# Nanobody mutations against the Nitrospirillum UPF0102 protein FBZ88_12322

Target sequence: MTRSERLARKTQKGRSGERLGRWAEAWCRLALRLKGYRVLASRCRTPAGEIDIVAARGDLLVIVEVKARPTEDLGHLAASLAQWRRLERAAGLYVAARPRLARHAVRFDLMIVRPRRWPLHRPDAWRPS

Starting nanobody: QVKLEESGGGSVQTGGSLRLTCAASGRSSGSLPMGWFRQAPGKEREFVSGINRFGNPFGYADSVKGRFTISRDNAKNTVDLQMNSLKPEDTAIYYCAARLSGGDPYSPSSWAYWGQGTQVTVSS

Predicted complex (target, then binder):
Amino acid sequence: MTRSERLARKTQKGRSGERLGRWAEAWCRLALRLKGYRVLASRCRTPAGEIDIVAARGDLLVIVEVKARPTEDLGHLAASLAQWRRLERAAGLYVAARPRLARHAVRFDLMIVRPRRWPLHRPDAWRPS
Amino acid sequence: QVKLEESGGGSVQTGGSLRLTCAASGRSSGSLPMGWFRQAPGKEREFVSGINRFGNPFGYADSVKGRFTISRDNAKNTVDLQMNSLKPEDTAIYYCAARLSGGDPYSPSSWAYWGQGTQVTVSS
Repeated sequence: MTRSERLARKTQKGRSGERLGRWAEAWCRLALRLKGYRVLASRCRTPAGEIDIVAARGDLLVIVEVKARPTEDLGHLAASLAQWRRLERAAGLYVAARPRLARHAVRFDLMIVRPRRWPLHRPDAWRPS
Repeated sequence: QVKLEESGGGSVQTGGSLRLTCAASGRSSGSLPMGWFRQAPGKEREFVSGINRFGNPFGYADSVKGRFTISRDNAKNTVDLQMNSLKPEDTAIYYCAARLSGGDPYSPSSWAYWGQGTQVTVSS
């Protein structure tokens, strides 16, 4: 196997995983919109990390972590405490840059997407204190 | 349900300082914007200051800017109002409040949960 073939295979695998994540996030955005949320941002980068989806409904701001599963097996559904703490820091930075959001309540949700299944939405999946 | 309990009120001379504390309890109380309103005798309840869950203030009444500071400690689930350079005009019952959603955040009618209030009296 040549270096070029190894590089091409690695690039193809990375693109397949990214396409799965983008597809899962698109389904989650649709599901949120059908529930009356307005999607404010997707794949939002902050100095503390990336937020998959930022959405709002009224004065409620929702920070959504999306987990895509390529199989129907539910496997590991929970995000770790470290991951939630990272998202809390990222949400704080997102809000600090946007004064209109300062008055919003903030909720952290988990959404799980599997093939041939409607997204599983767990509102209020984590509470910092 | 969210429960709010104020403390720290009392009497003080003009120019003095007081620190009010609001202790919040109940499900998801740490995720709510919180704030302070006050009601002077014969007047309507008015917005004093508000703060989000991340500790960012989202307003101060013009009459208290530069003198009052709102802060939040999510580990203790408390919101404080540090009141410096107090004037007789600051005499009022001070209420802690928390908001769920909707409406004008500076209007009392858009706030869902309220404490019982604590009296602040500033004498000349």

The site on FBZ88_12322 includes a helical face (Glu88, Ala91, Gly92, Val95, Ala102), a strand running from Ala105 to Phe108, and loops carrying Asp59, Arg103, His104 and Trp126 to Ser129. Both chains are numbered sequentially, with no antibody numbering scheme. All structures and changes in binding come from computation, and none has been checked by measurement.

## 1. Asn52Ile

The binder's Asn52, in CDR2, rests against target Ala102 and hydrogen bonds to its backbone. The Asn52Ile mutant is predicted to bind far worse than the starting design. It has no reliable modelled pose. Isoleucine cannot make the side-chain hydrogen bond, which probably helps anchor the loop.

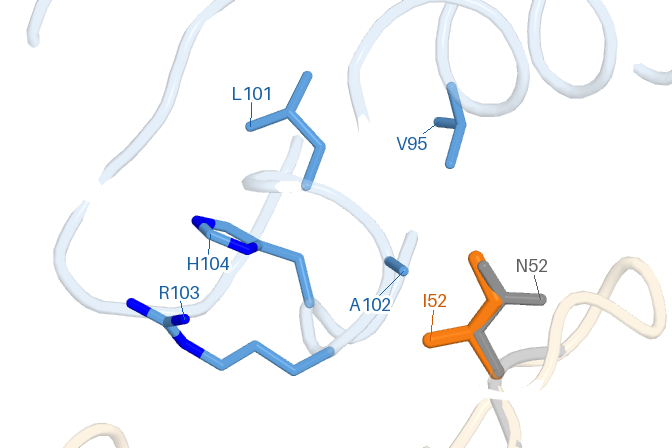
Asn52Ile overlaid on the starting pose near Ala102 and His104, with the old side chain gray, the new one orange and target residues blue. Throughout, dashed lines are the polar contacts of just the one model drawn; some don't hold up in repeat predictions, and the text doesn't count them.

## 2. Phe54Tyr

Phe54 of CDR2 sits in a hydrophobic patch formed by target Ala91, Gly92, Val95 and Val106. With Phe54Tyr, predicted binding falls sharply. The mutant cannot be placed with confidence, which suggests that the patch has no room or polar partner for an added hydroxyl.

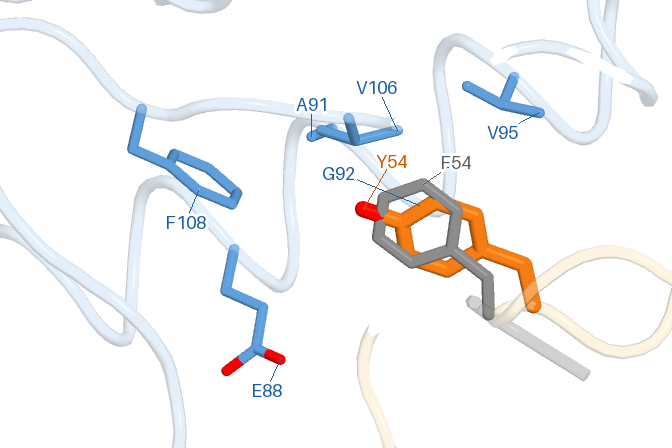
Phe54Tyr with target Ala91, Gly92, Val95 and Val106.

## 3. Asn56Trp

Asn56 of CDR2 only grazes target Val95 and Ala96. Set against the best design so far, Asn56Trp is a much weaker predicted binder. No dependable pose emerges, perhaps because the indole is too bulky to lie beside the helix.

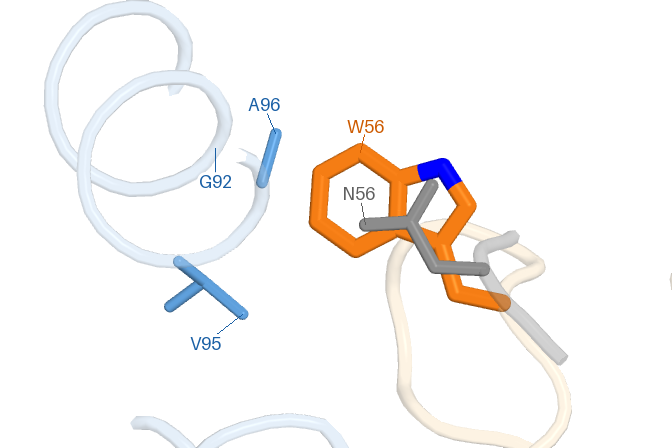
Asn56Trp with target Gly92, Val95 and Ala96.

## 4. Ser31Thr

Ser31 of CDR1 makes light contact with target Ala105 and Val106. Applied to this binder, Ser31Thr is predicted to be neutral for binding. Threonine lies against target Pro128, but that small contact seems to add little, and the serine stays.

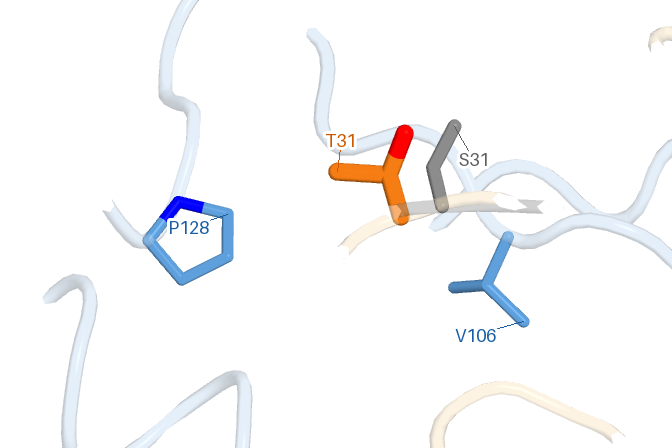
Ser31Thr with target Val106 and Pro128.

## 5. Phe54Ser

This mutation puts a small polar group in place of the binder's ring against target Ala91, Gly92, Val95 and Val106. The Phe54Ser mutant is expected to bind far worse. Its position on the target is uncertain, and serine would probably leave most of the patch uncovered.

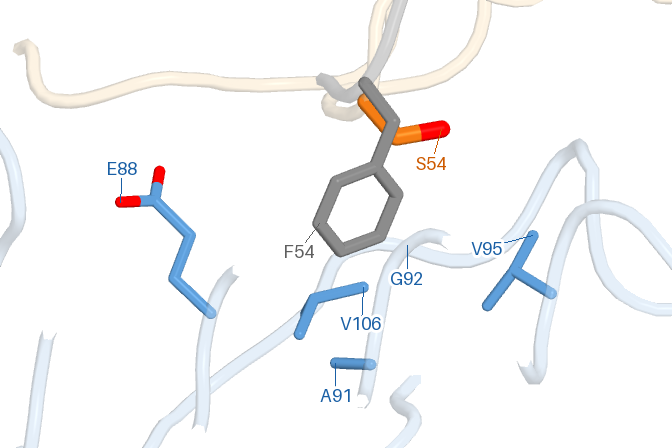
Phe54Ser overlaid on the starting pose, with target Ala91, Val95 and Val106.

## 6. Phe54Glu

Here an acid replaces the same ring on the target's hydrophobic patch. Computed binding drops steeply with Phe54Glu. There is no trustworthy pose. Burying a charge among nonpolar residues is costly, and nearby target Glu88 may also repel it.

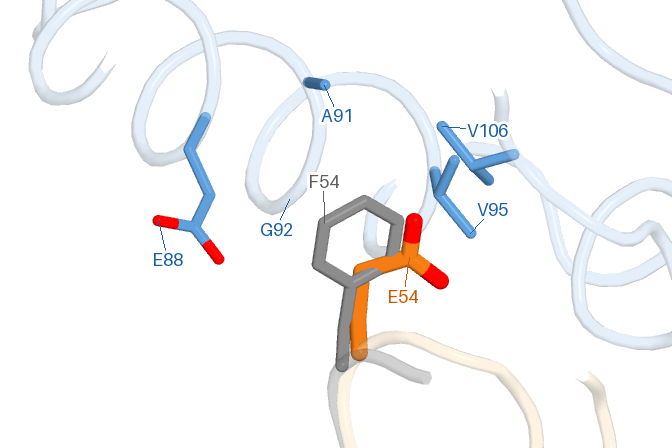
Phe54Glu overlaid on the starting pose, with target Glu88, Val95 and Val106.

## 7. Leu100Ser

Leu100 of CDR3 just brushes target Asp59 and Ala105. Compared with the best design so far, Leu100Ser is a roughly equivalent predicted binder. Serine makes no lasting contact with the target, so the leucine probably contributes little in this design. The mutation is not kept.

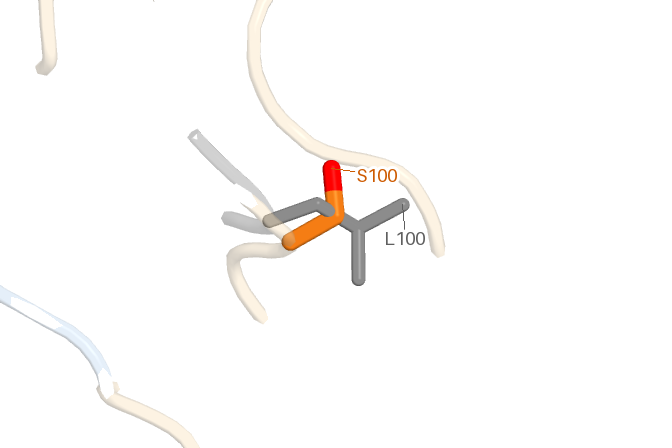
Leu100Ser, with no target residue near enough to draw.

## 8. Phe54Ile

A branched hydrophobic side chain replaces the binder's ring over target Ala91, Gly92, Val95 and Val106. Phe54Ile is predicted to be highly detrimental to binding. The mutant finds no convincing pose, so nonpolar character alone appears insufficient here.

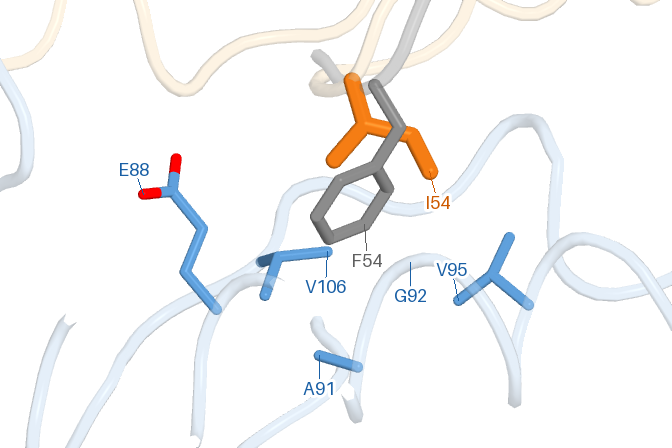
Phe54Ile overlaid on the starting pose, with target Gly92, Val95 and Val106.

## 9. Phe54Leu

Leucine, which branches farther from the backbone than isoleucine, takes the binder ring's place on the same patch. The Phe54Leu mutant is modelled as binding far worse. Its pose is also unreliable. Together, the substitutions here suggest that the patch needs a flat, wholly nonpolar ring, which can lie close to the helix where target Gly92 has no side chain.

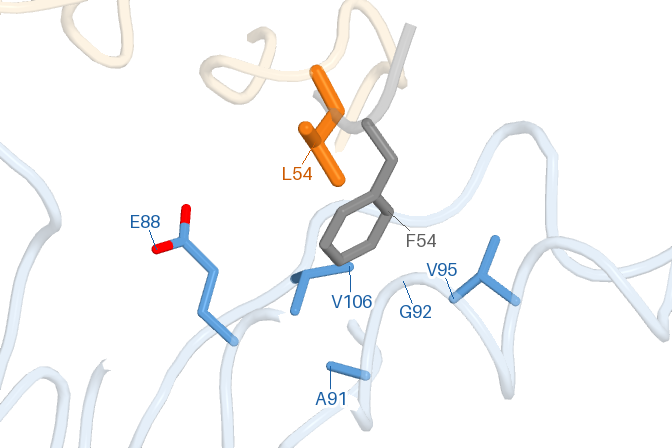
Phe54Leu with target Ala91, Gly92, Val95 and Val106.

## 10. Asn52Phe

An aromatic ring replaces the binder amide that hydrogen bonds to the backbone of target Ala102. Predicted binding goes down with Asn52Phe. The decline is less severe than with isoleucine, but again no pose is well defined. Loss of the hydrogen bond is a plausible shared cause.

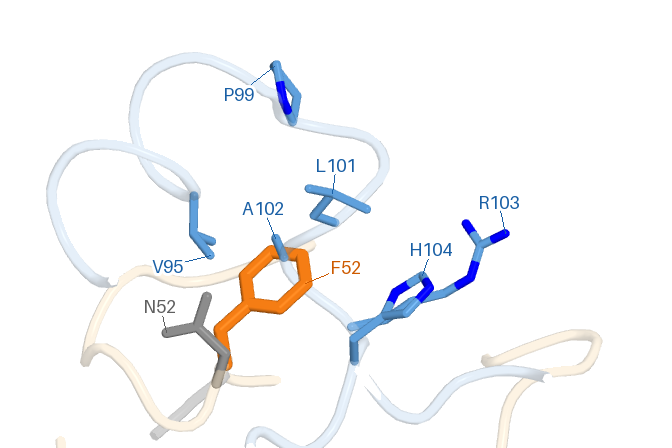
Asn52Phe overlaid on the starting pose, with target Val95, Ala102 and His104.

## 11. Ser31Tyr

This mutation enlarges the binder's Ser31, which sits at the fringe of target Ala105 and Val106. Next to the best design so far, Ser31Tyr is predicted to bind about equally well. Tyrosine settles against target Val106 and Pro128 and, like threonine, adds contact without evident benefit. The position seems permissive, and the starting design remains the reference.

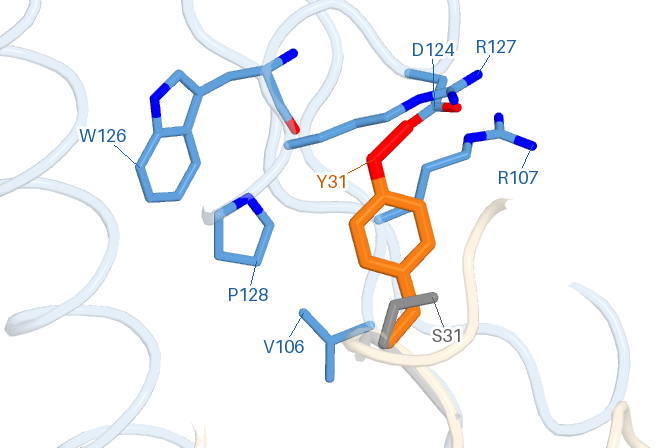
Ser31Tyr with target Val106, Arg127 and Pro128.

## 12. Arg53Tyr

Arg53 of CDR2 forms a salt bridge with target Glu88, hydrogen bonds to the backbone of Val106, and leans on Val106 and Pro128. Applied to this binder, Arg53Tyr is predicted to be beneficial, and the mutant becomes the best design so far.

Tyrosine hydrogen bonds to Glu88 and packs against Glu88 and Pro128, giving up the salt bridge and the bond to Val106. A likely explanation is that a rigid ring suits these partly nonpolar surroundings better than a flexible, charged chain, while the hydroxyl still gives the acid a partner.

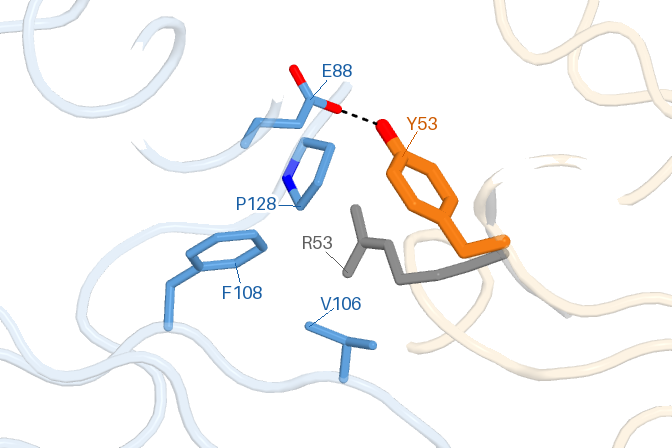
Arg53Tyr with target Glu88, Val106, Phe108 and Pro128.

## 13. Asn56Leu

In the design carrying Tyr53, the binder's Asn56 has only glancing contact with target Val95, Ala96 and Ala102. The Asn56Leu mutant is predicted to bind better, and the mutation is carried forward.

Leucine rests on Val95 and Ala96. Elsewhere, new backbone hydrogen bonds link binder Ser28 to target Arg127 and binder Gly102 to target Asp59. Removing a polar amide from beside a nonpolar surface may help, provided the replacement is less bulky than tryptophan.

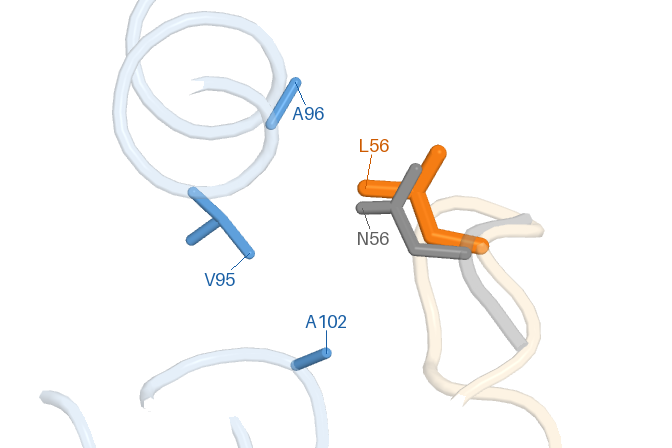
Asn56Leu with target Val95, Ala96 and Ala102.

## 14. Asn52Lys

The binder's Asn52, still hydrogen bonded to the backbone of target Ala102, gives way to a long, positively charged side chain. With Asn52Lys, expected binding falls far below that of the best design so far. No credible pose results. Lysine can donate hydrogen bonds but is probably too long to make this one, so all the replacements tried may lack the same anchor.

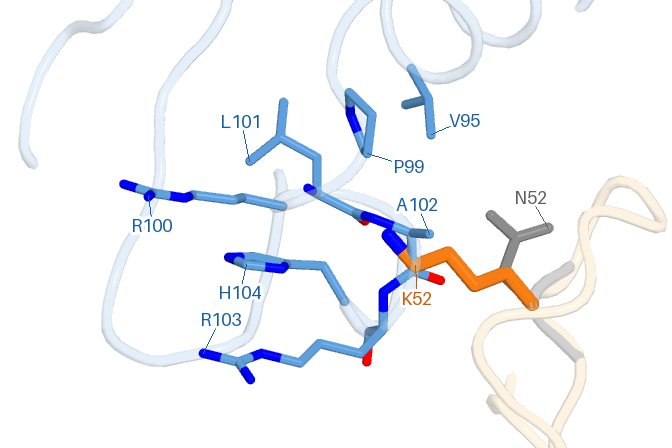
Asn52Lys overlaid on the earlier design's pose, with target Arg100, Ala102 and Arg103.

## 15. Pro33Trp

Pro33 of CDR1 nestles against target Arg103, His104 and Ala105. Set against the best design so far, Pro33Trp is a far weaker predicted binder. The mutant has no settled placement. Tryptophan may crowd this stretch of the target, and losing proline may also loosen the binder's loop.

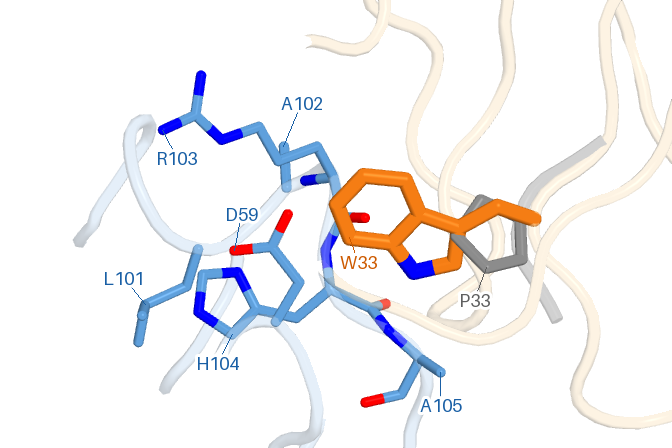
Pro33Trp overlaid on the earlier design's pose, with target Arg103, His104 and Ala105.

## 16. Leu56Ala

This mutation trims the binder's Leu56, which lies on target Val95 and Ala96. Leu56Ala is predicted to be neutral for binding, so leucine is retained.

Alanine has no steady contact with the target. Binder Tyr53, Asn74 and Leu100 pick up contacts with target Phe108, Pro128 and Arg103 respectively, while binder Phe58 leaves target Ala102. Since alanine does about as well as leucine, the earlier gain may owe more to removing asparagine than to leucine's packing.

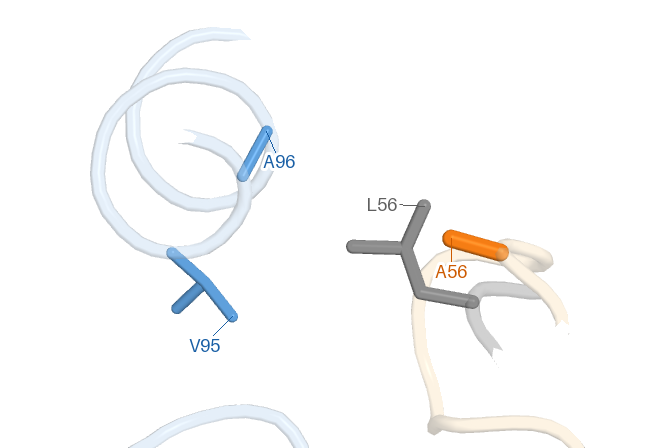
Leu56Ala with target Val95 and Ala96.

## 17. Phe58Leu

Phe58 of CDR2 lies against target Ala102 and Arg103. The Phe58Leu mutant is predicted to bind far better than the best design so far, and it is kept.

Leucine contacts only Ala102. Binder Ser29 gains a hydrogen bond to target Arg107, Tyr53 reaches target Phe108, and framework Asn74 meets target Pro128. Binder Asn52 stops packing against Ala102 but keeps its hydrogen bond, and binder Gly102 loses its bond to target Asp59. The smaller side chain may let the nanobody settle differently, though the local contacts do not explain so large a gain.

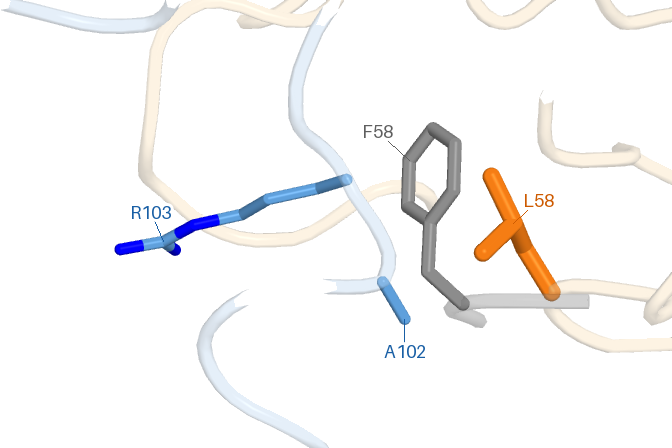
Phe58Leu with target Ala102 and Arg103.

## What the predictions favor

The best design overall combines Arg53Tyr, Asn56Leu and Phe58Leu. It has a confidently modelled interface and is predicted to bind far better than the start.

Final nanobody: QVKLEESGGGSVQTGGSLRLTCAASGRSSGSLPMGWFRQAPGKEREFVSGINYFGLPLGYADSVKGRFTISRDNAKNTVDLQMNSLKPEDTAIYYCAARLSGGDPYSPSSWAYWGQGTQVTVSS

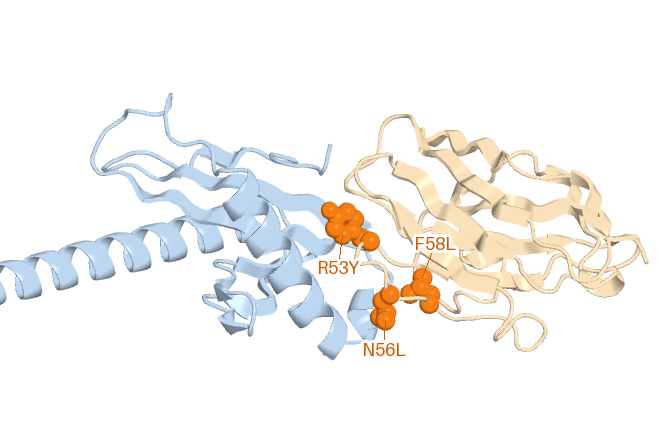
The final complex, with the target pale blue, the binder pale orange and side chains that differ from the start as orange spheres.

CDR2 appears to carry the interface. The predictions favor phenylalanine at binder position 54, covering target Ala91, Gly92, Val95 and Val106, and asparagine at 52, bonded to the backbone of target Ala102. At 53 they prefer tyrosine to arginine, with a hydroxyl for target Glu88 and a ring for Val106 and Phe108. Leucine is preferred to phenylalanine at 58, and a modest nonpolar side chain, leucine or alanine, suits 56.

Outside CDR2, binder Pro33 stays against target His104 and Ala105. The binder's Arg99 pairs with target Asp59 throughout the comparison of starting and final designs, though it is never mutated. Binder positions 31 and 100 tolerate the changes tried without predicted gain.

The predictions argue against tryptophan at binder positions 33 and 56, longer or hydrophobic replacements for Asn52, and even close relatives of phenylalanine at 54.